Student: The target is a catechol 2,3-dioxygenase-like lactoylglutathione lyase family enzyme.

Target sequence: MSTNVIRGMDHVGITVSDIDEATRFFSDAFGAEVIYDSVSPSDDDVKGEETENILNLFPGTKITTVRMMKLKHGPGLELFEMKGPEQSQPVRPSDYGLQHFAVYVDDINEAISLFEQAGGKMFTSPQPLMFPTEVGENNFFCYGRTPWGSVIELISLPSKLPYEDHTSLRRWKP

Starting minibinder sequence: GEEHWRLFQEVARLLQRAWRLANRKGDKEAMAETMALLKIAVRSYEDKGDIEGARRVFRALIEILREILEELR

The predicted pose of the binder on its target:
């Protein structure tokens, strides 16, 4: 049974340390474009107990910018610049929660170069995908961090994936 | 069938171990050899017209990869 009420992932929210830095990073690394600001830098900050309750923010946190960006394909990237009394450094990927998101790229080496030139840092060189369900000629991935610490995977899957023999379901493809 | 998939899974697991160990040691020759074996495994898996031939290839690759792992230890 499928449900028609759920259509898919609409966007990913990302708390960033500096909206100008993050906008430049996504633009330089991935060619992302700003669609609109829900809260522009020139607007009054969004704050108060009601905001804190709605978004489950640490008390005293204010939102200075909310910016919607898009890549060529896929869901939006919703960037939040916030300032507050308690803002922790990003946790390690082994901690519970949203660990990373992935960006599909045509050329993993070119994408790594753009990511690093934009100010990101890859954890390793490209790694071949070797899980039996995903292994294929020239299937590669690599994880890295943005300047503010978000973890992003770059992934390229030019070869057919073996999982396709075992299900009619398919991964999203740009 | 199931034997074809099971052998392919074992090949993939051994490829992963060999790659990770070679990469950790910085052994570029072993890394290149592992990638070459990966190509053979994937191409044999994709050839659905010769399942028995693919099984033979997978068994040979398992032996080769086990030797590579011993050398890398």
């Amino acid at each position: 049974m499928s449900t028609n009420v759920i259509r898919g992932m609409d966007h990913v929210g990302i708390t960033v340390s500096d909206i100008d830095e993050a906008t430049r990073f996504f633009s330089d690394a991935f060619g992302a474009e700003v669609i609109y600001d829900s809260v522009s830098p020139s607007d009054d900050d969004v704050k108060g107990e009601e905001t804190e309750n709605i978004l489950n923010l640490f008390p005293g946190t204010k939102i200075t910018t909310v910016r919607m960006m898009k890549l060529k394909h896929g869901p939006g990237l919703e960037l939040f610049e916030m300032k507050g009394p308690e803002q922790s450094q990003p946790v390690r990927p082994s901690d519970y929660g949203l660990q990373h998101f992935a960006v599909y790229v045509d050329d993993i080496n070119e994408a790594i170069s753009l990511f690093e030139q934009a100010g990101g840092k890859m954890f390793t060189s490209p790694q071949p995908l070797m899980f039996p369900t995903e292994v294929g000629e020239n299937n590669f991935f690599c994880y890295g961090r943005t300047p503010w610490g978000s973890v992003i995977e770059l992934i390229s899957l030019p070869s057919k994936l073996p999982y396709e023999d075992h299900t009619s379901l398919r991964r999203w493809k740009p | 069938g199931e034997e074809h998939w099971r052998l392919f899974q074992e090949v993939a697991r051994l490829l992963q171990r060999a790659w990770r160990l070679a990469n950790r040691k910085g052994d570029k020759e072993a890394m290149a050899e592992t990638m070459a074996l990966l190509k053979i495994a994937v191409r044999s898996y994709e050839d659905k017209g010769d399942i028995e031939g693919a099984r033979r290839v997978f068994r040979a690759l398992i032996e080769i990869l086990r030797e590579i792992l011993e050398e890398l230890r």

All structures and outcomes here are computed predictions, unconfirmed by experiment.

The first trial makes M35F and K39Y in the binder's second helix, where Met35 rests against the target's Pro128 and Phe140, and Lys39 against its Glu137. Is this variant a stronger binder?

Tutor: No, it's predicted to be far weaker, with no reliable placement on the target. Two rigid rings may fit poorly where flexible chains lay, but neither mutation can be blamed alone.

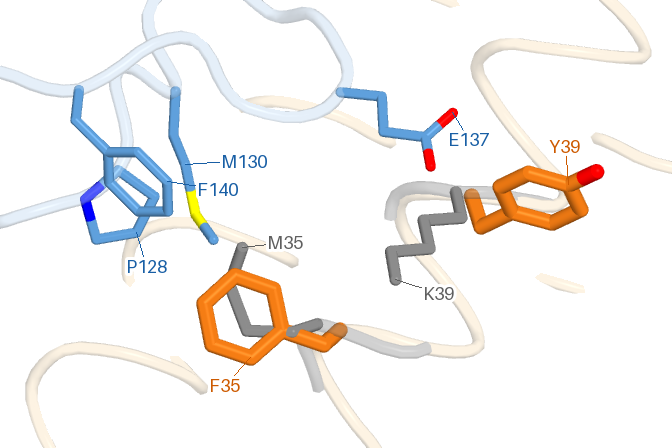
M35F and K39Y with target Pro128, Met130, Glu137 and Phe140; old side chains are gray, new ones orange and target residues blue. Throughout, dashed lines are the polar contacts of just the one model drawn; some don't hold up in repeat predictions, and the text doesn't count them.

Student: Phe8, in the binder's first helix, lies against the target's Val135 and Pro162. How would you rate F8R?

Tutor: Very harmful, most likely. The bound arrangement becomes uncertain. Valine and proline offer a nonpolar surface that presumably suits an aromatic ring but cannot compensate for burying a charge.

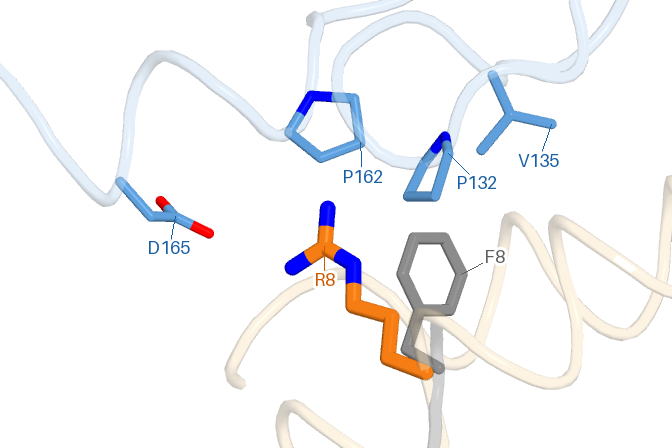
F8R, overlaid on the earlier design's pose, with target Pro132, Val135, Pro162 and Asp165.

Student: Binder Gln16 touches target Met130, Leu38 touches the target's Met130 and Val135, and Val42 its Val135 and Gly136. Are Q16A, L38W and V42S together likely to be harmful?

Tutor: Yes, likely very harmful, and no dependable complex emerges. Tryptophan may crowd the surface while alanine and serine give up packing, though their effects can't be separated.

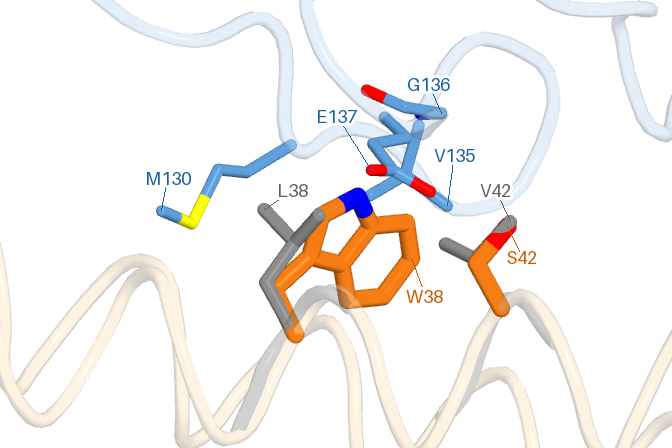
L38W and V42S, overlaid on the earlier design's pose, with target Met130, Val135, Gly136 and Glu137.

Student: Asn23, in the binder's first helix, just grazes target Gln127. Suppose I claim N23D binds better than the current lead. Do you agree?

Tutor: I disagree; it's predicted to be about equal, so it isn't kept. Aspartate only brushes the target's Ser125 and Gln127, neither of which offers an opposite charge.

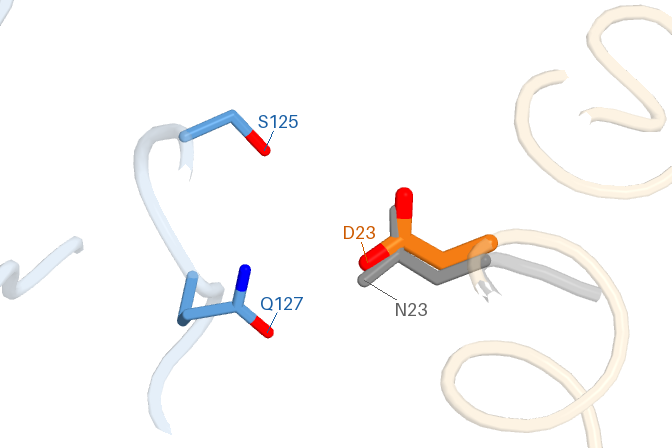
N23D with target Ser125 and Gln127.

Student: Binder Ala12 sits against target Pro132, and binder Glu46 hardly reaches target Lys160. Does A12K with E46D disrupt association?

Tutor: Yes, modelled association is severely disrupted, leaving no trustworthy contacts to inspect. I suspect a long, charged lysine is awkward beside that nonpolar proline, but E46D could contribute.

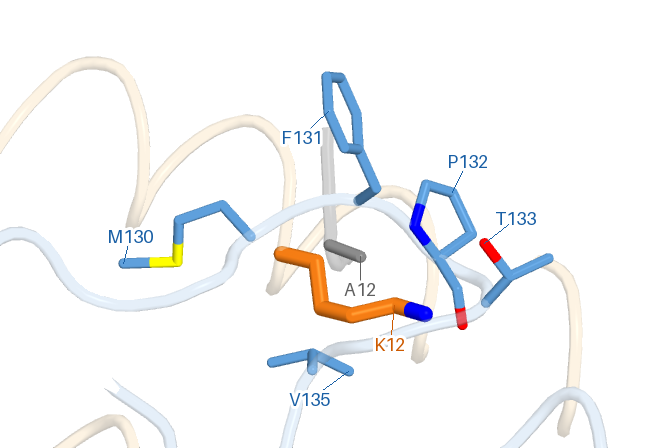
A12K with target Met130, Phe131, Pro132, Thr133 and Val135.

Student: Assess whether A12G, R43A and Y45H damage binding. Besides Ala12's contact with target Pro132, binder Arg43 forms a salt bridge with target Glu137, and binder Tyr45 leans on the target's Pro162 and hydrogen-bonds to its Asp165.

Tutor: They do; predicted binding suffers greatly, and the binder's position is unresolved. Alanine cannot form the salt bridge, histidine has less reach than tyrosine, and glycine has no side chain to pack. Any of these might matter.

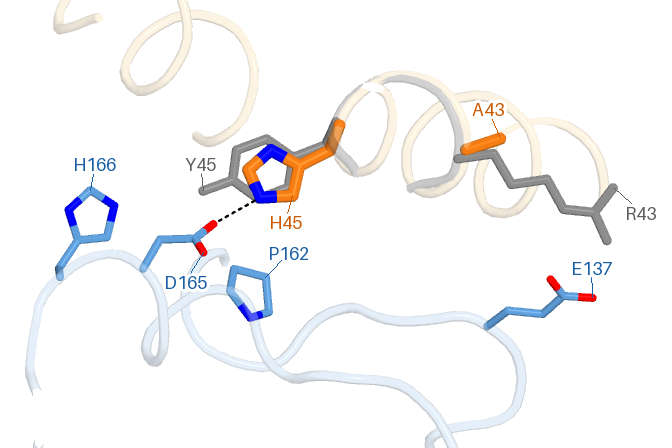
Y45H and R43A with target Glu137, Pro162, Asp165 and His166.

Student: The next trial pairs F8R with Q9M. Binder Phe8 covers the target's Val135 and Pro162, and Gln9 meets its Pro132. Is this a stronger binder?

Tutor: No, it's expected to be much weaker, again without a convincing bound structure. F8R alone does similar harm, so methionine offers no evident rescue, and its own effect remains unknown.

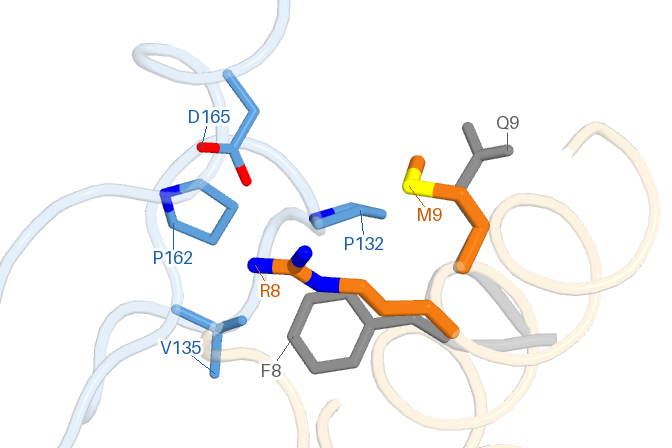
F8R and Q9M, overlaid on the earlier design's pose, with target Pro132, Val135, Pro162 and Asp165.

Student: Rate L38R, V42I and R43E. The binder's Leu38 and Val42 together cover target Met130, Val135 and Gly136, while Arg43 pairs with target Glu137.

Tutor: Harmful, most likely. The new contacts can't be read reliably. Plausibly, arginine brings charge onto a nonpolar patch and glutamate repels Glu137; the milder isoleucine change can't be judged separately.

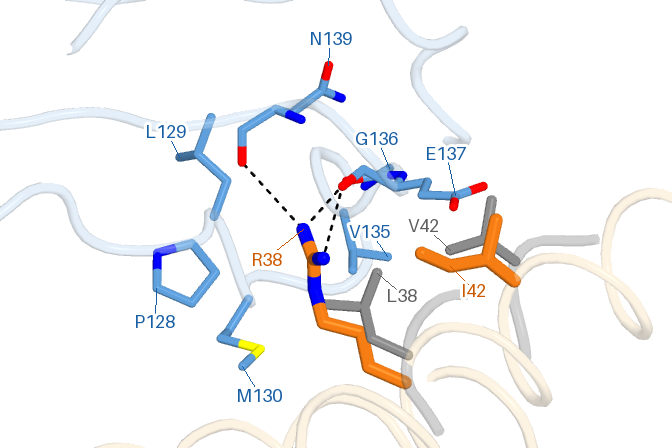
L38R and V42I with target Pro128, Leu129, Met130, Val135, Gly136, Glu137 and Asn139.

Student: Binder Trp19 hydrogen-bonds to target Gln127 and lies over its Pro128 and Met130. Gln16 also meets Met130, and Val42 meets target Val135 and Gly136. Is combining Q16F, W19F and V42M likely to hurt?

Tutor: Yes, likely a great deal, and no clear binding mode remains. Phenylalanine lacks tryptophan's hydrogen-bonding ring NH, and the larger residues at 16 and 42 may crowd the target. The starting design is still the current lead.

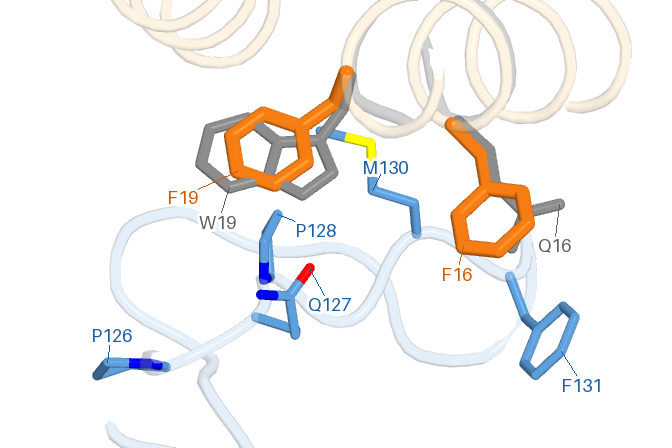
W19F and Q16F with target Pro126, Gln127, Pro128, Met130 and Phe131.

Student: A12V changes the first-helix alanine that touches target Pro132. Say I claim it binds better than the current lead. Agree or disagree?

Tutor: Agree, it's predicted to bind better and becomes the current lead. Val12 keeps Pro132 and adds the target's Met130, Phe131 and Val135. A compact hydrophobic side chain seems to fill space that alanine leaves open. That fits the losses with lysine and glycine here, although both come with other mutations.

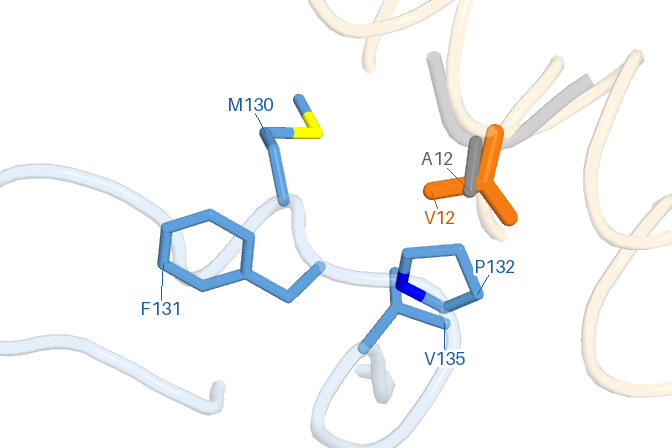
A12V with target Met130, Phe131, Pro132 and Val135.

Student: Assess whether adding W5K, Q9T and Q16I damages binding. Binder Trp5 spans target Pro132, Thr133, Pro162 and His166, while Gln9 touches Pro132 and Gln16 touches Met130.

Tutor: It does; computed binding falls sharply, and the binder can't be placed with confidence. Losing a broad ring that bridges two stretches of the target is a plausible cause, though threonine and isoleucine may share the blame.

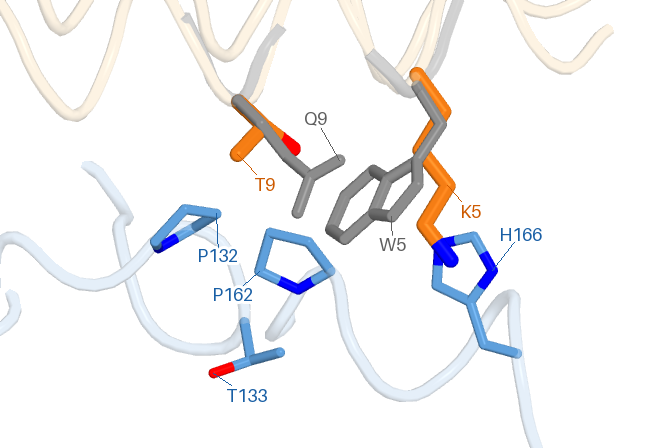
W5K and Q9T, overlaid on the earlier design's pose, with target Pro132, Thr133, Pro162 and His166.

Student: On the binder's second helix, Lys39 rests against target Glu137, Arg43 pairs with its charge, and Glu46 skims target Lys160. Do K39R, R43Q and E46L disrupt association?

Tutor: Yes, predicted association weakens. Arg39 gains a salt bridge to Glu137, but Gln43 scarcely reaches that residue, and Leu46 only skims Lys160. The new bridge may not make up for the lost one, or leucine may be unfavorable at this polar edge.

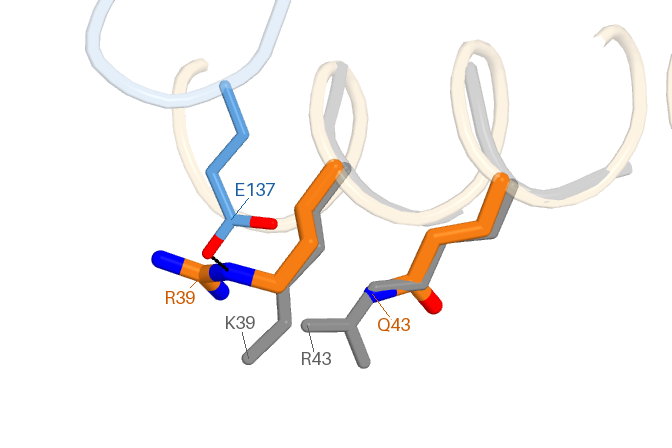
K39R and R43Q with target Glu137.

Student: Does K39R alone, replacing that lysine beside target Glu137, damage binding?

Tutor: It doesn't; modelled binding is stable, and the current lead keeps lysine. Arginine offers the same charge and the same contact with Glu137. This suggests the previous loss involves R43Q, E46L or the combination.

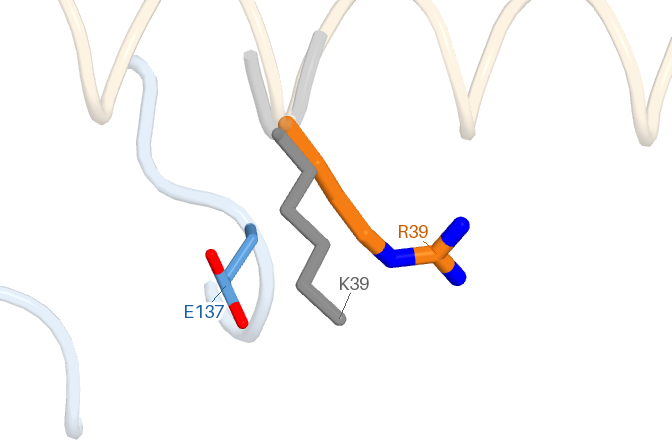
K39R with target Glu137.

Student: Binder Gln16 lies against target Met130, and Asn23 lightly touches target Gln127. Is the variant with Q16G and N23Q a stronger binder?

Tutor: Yes, it's predicted to be stronger, and both mutations join A12V in the current lead. Gln23, one carbon longer than asparagine, hydrogen-bonds to Gln127, while Gly16 nearly loses contact with Met130. The added reach may explain the gain, but neither mutation is tested alone.

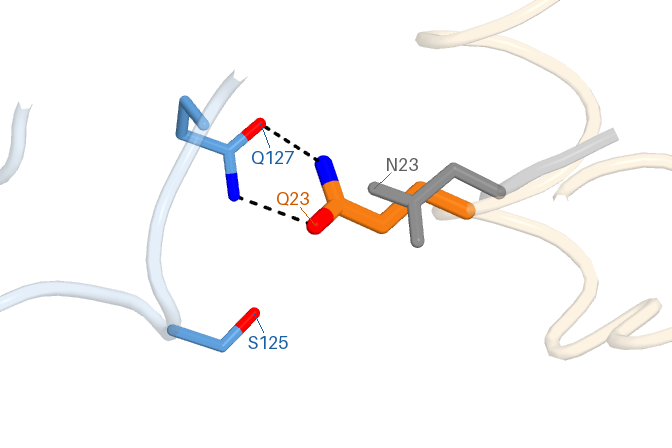
N23Q with target Ser125 and Gln127.

Student: Rate R20L, E46N and R66E, one in each binder helix. Arg20 and Arg66 have no consistent target contact, and Glu46 only brushes target Lys160.

Tutor: Beneficial, most likely, and all three are carried forward. None of the new residues touches the target consistently, so the contacts don't explain the gain.

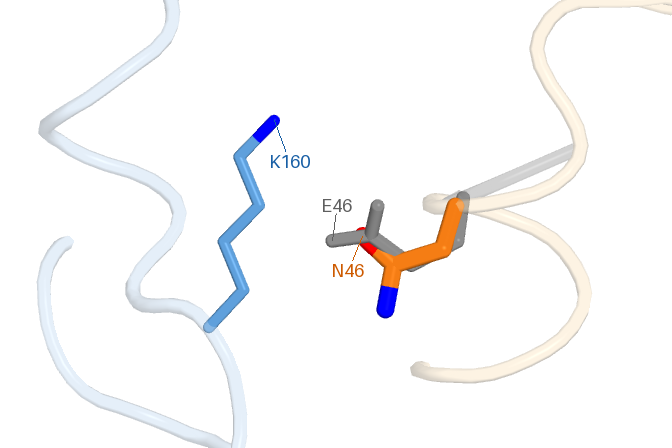
E46N with target Lys160.

Student: Which design is best overall?

Tutor: The one carrying A12V, Q16G, R20L, N23Q, E46N and R66E. It's predicted to bind far better than the start, with a confidently modelled interface.

Final sequence: GEEHWRLFQEVVRLLGRAWLLAQRKGDKEAMAETMALLKIAVRSYNDKGDIEGARRVFRALIEILEEILEELR

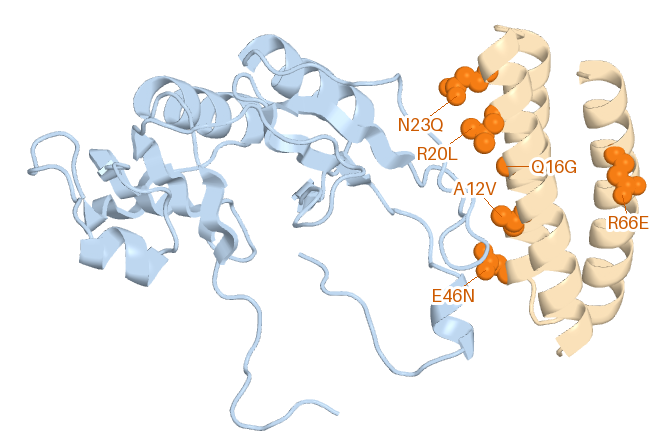
The whole final complex, with the target pale blue, the binder pale orange and side chains that differ from the start as orange spheres.

Student: What does this target want from a binder?

Tutor: The predictions favor closely fitted nonpolar side chains over the target's Pro128, Met130, Pro132, Val135 and Pro162. The binder supplies aromatic Trp5, Phe8 and Trp19, compact Val12, and Leu15, Met35, Leu38 and Val42. Single mutations support Phe8 and Val12; the others rest on modelled contacts and, mostly, combined mutations.

Around that patch, they favor polar partners with enough reach: binder Trp19 and Gln23 for target Gln127, positive Arg43 for target Glu137, and Tyr45 and positive Lys48 for target Asp165.

They disfavor arginine at binder position 8 and, less certainly, charge at 5, 12 or 38, bulky rings at 35, 38 or 39, and loss of the positive charge at 43.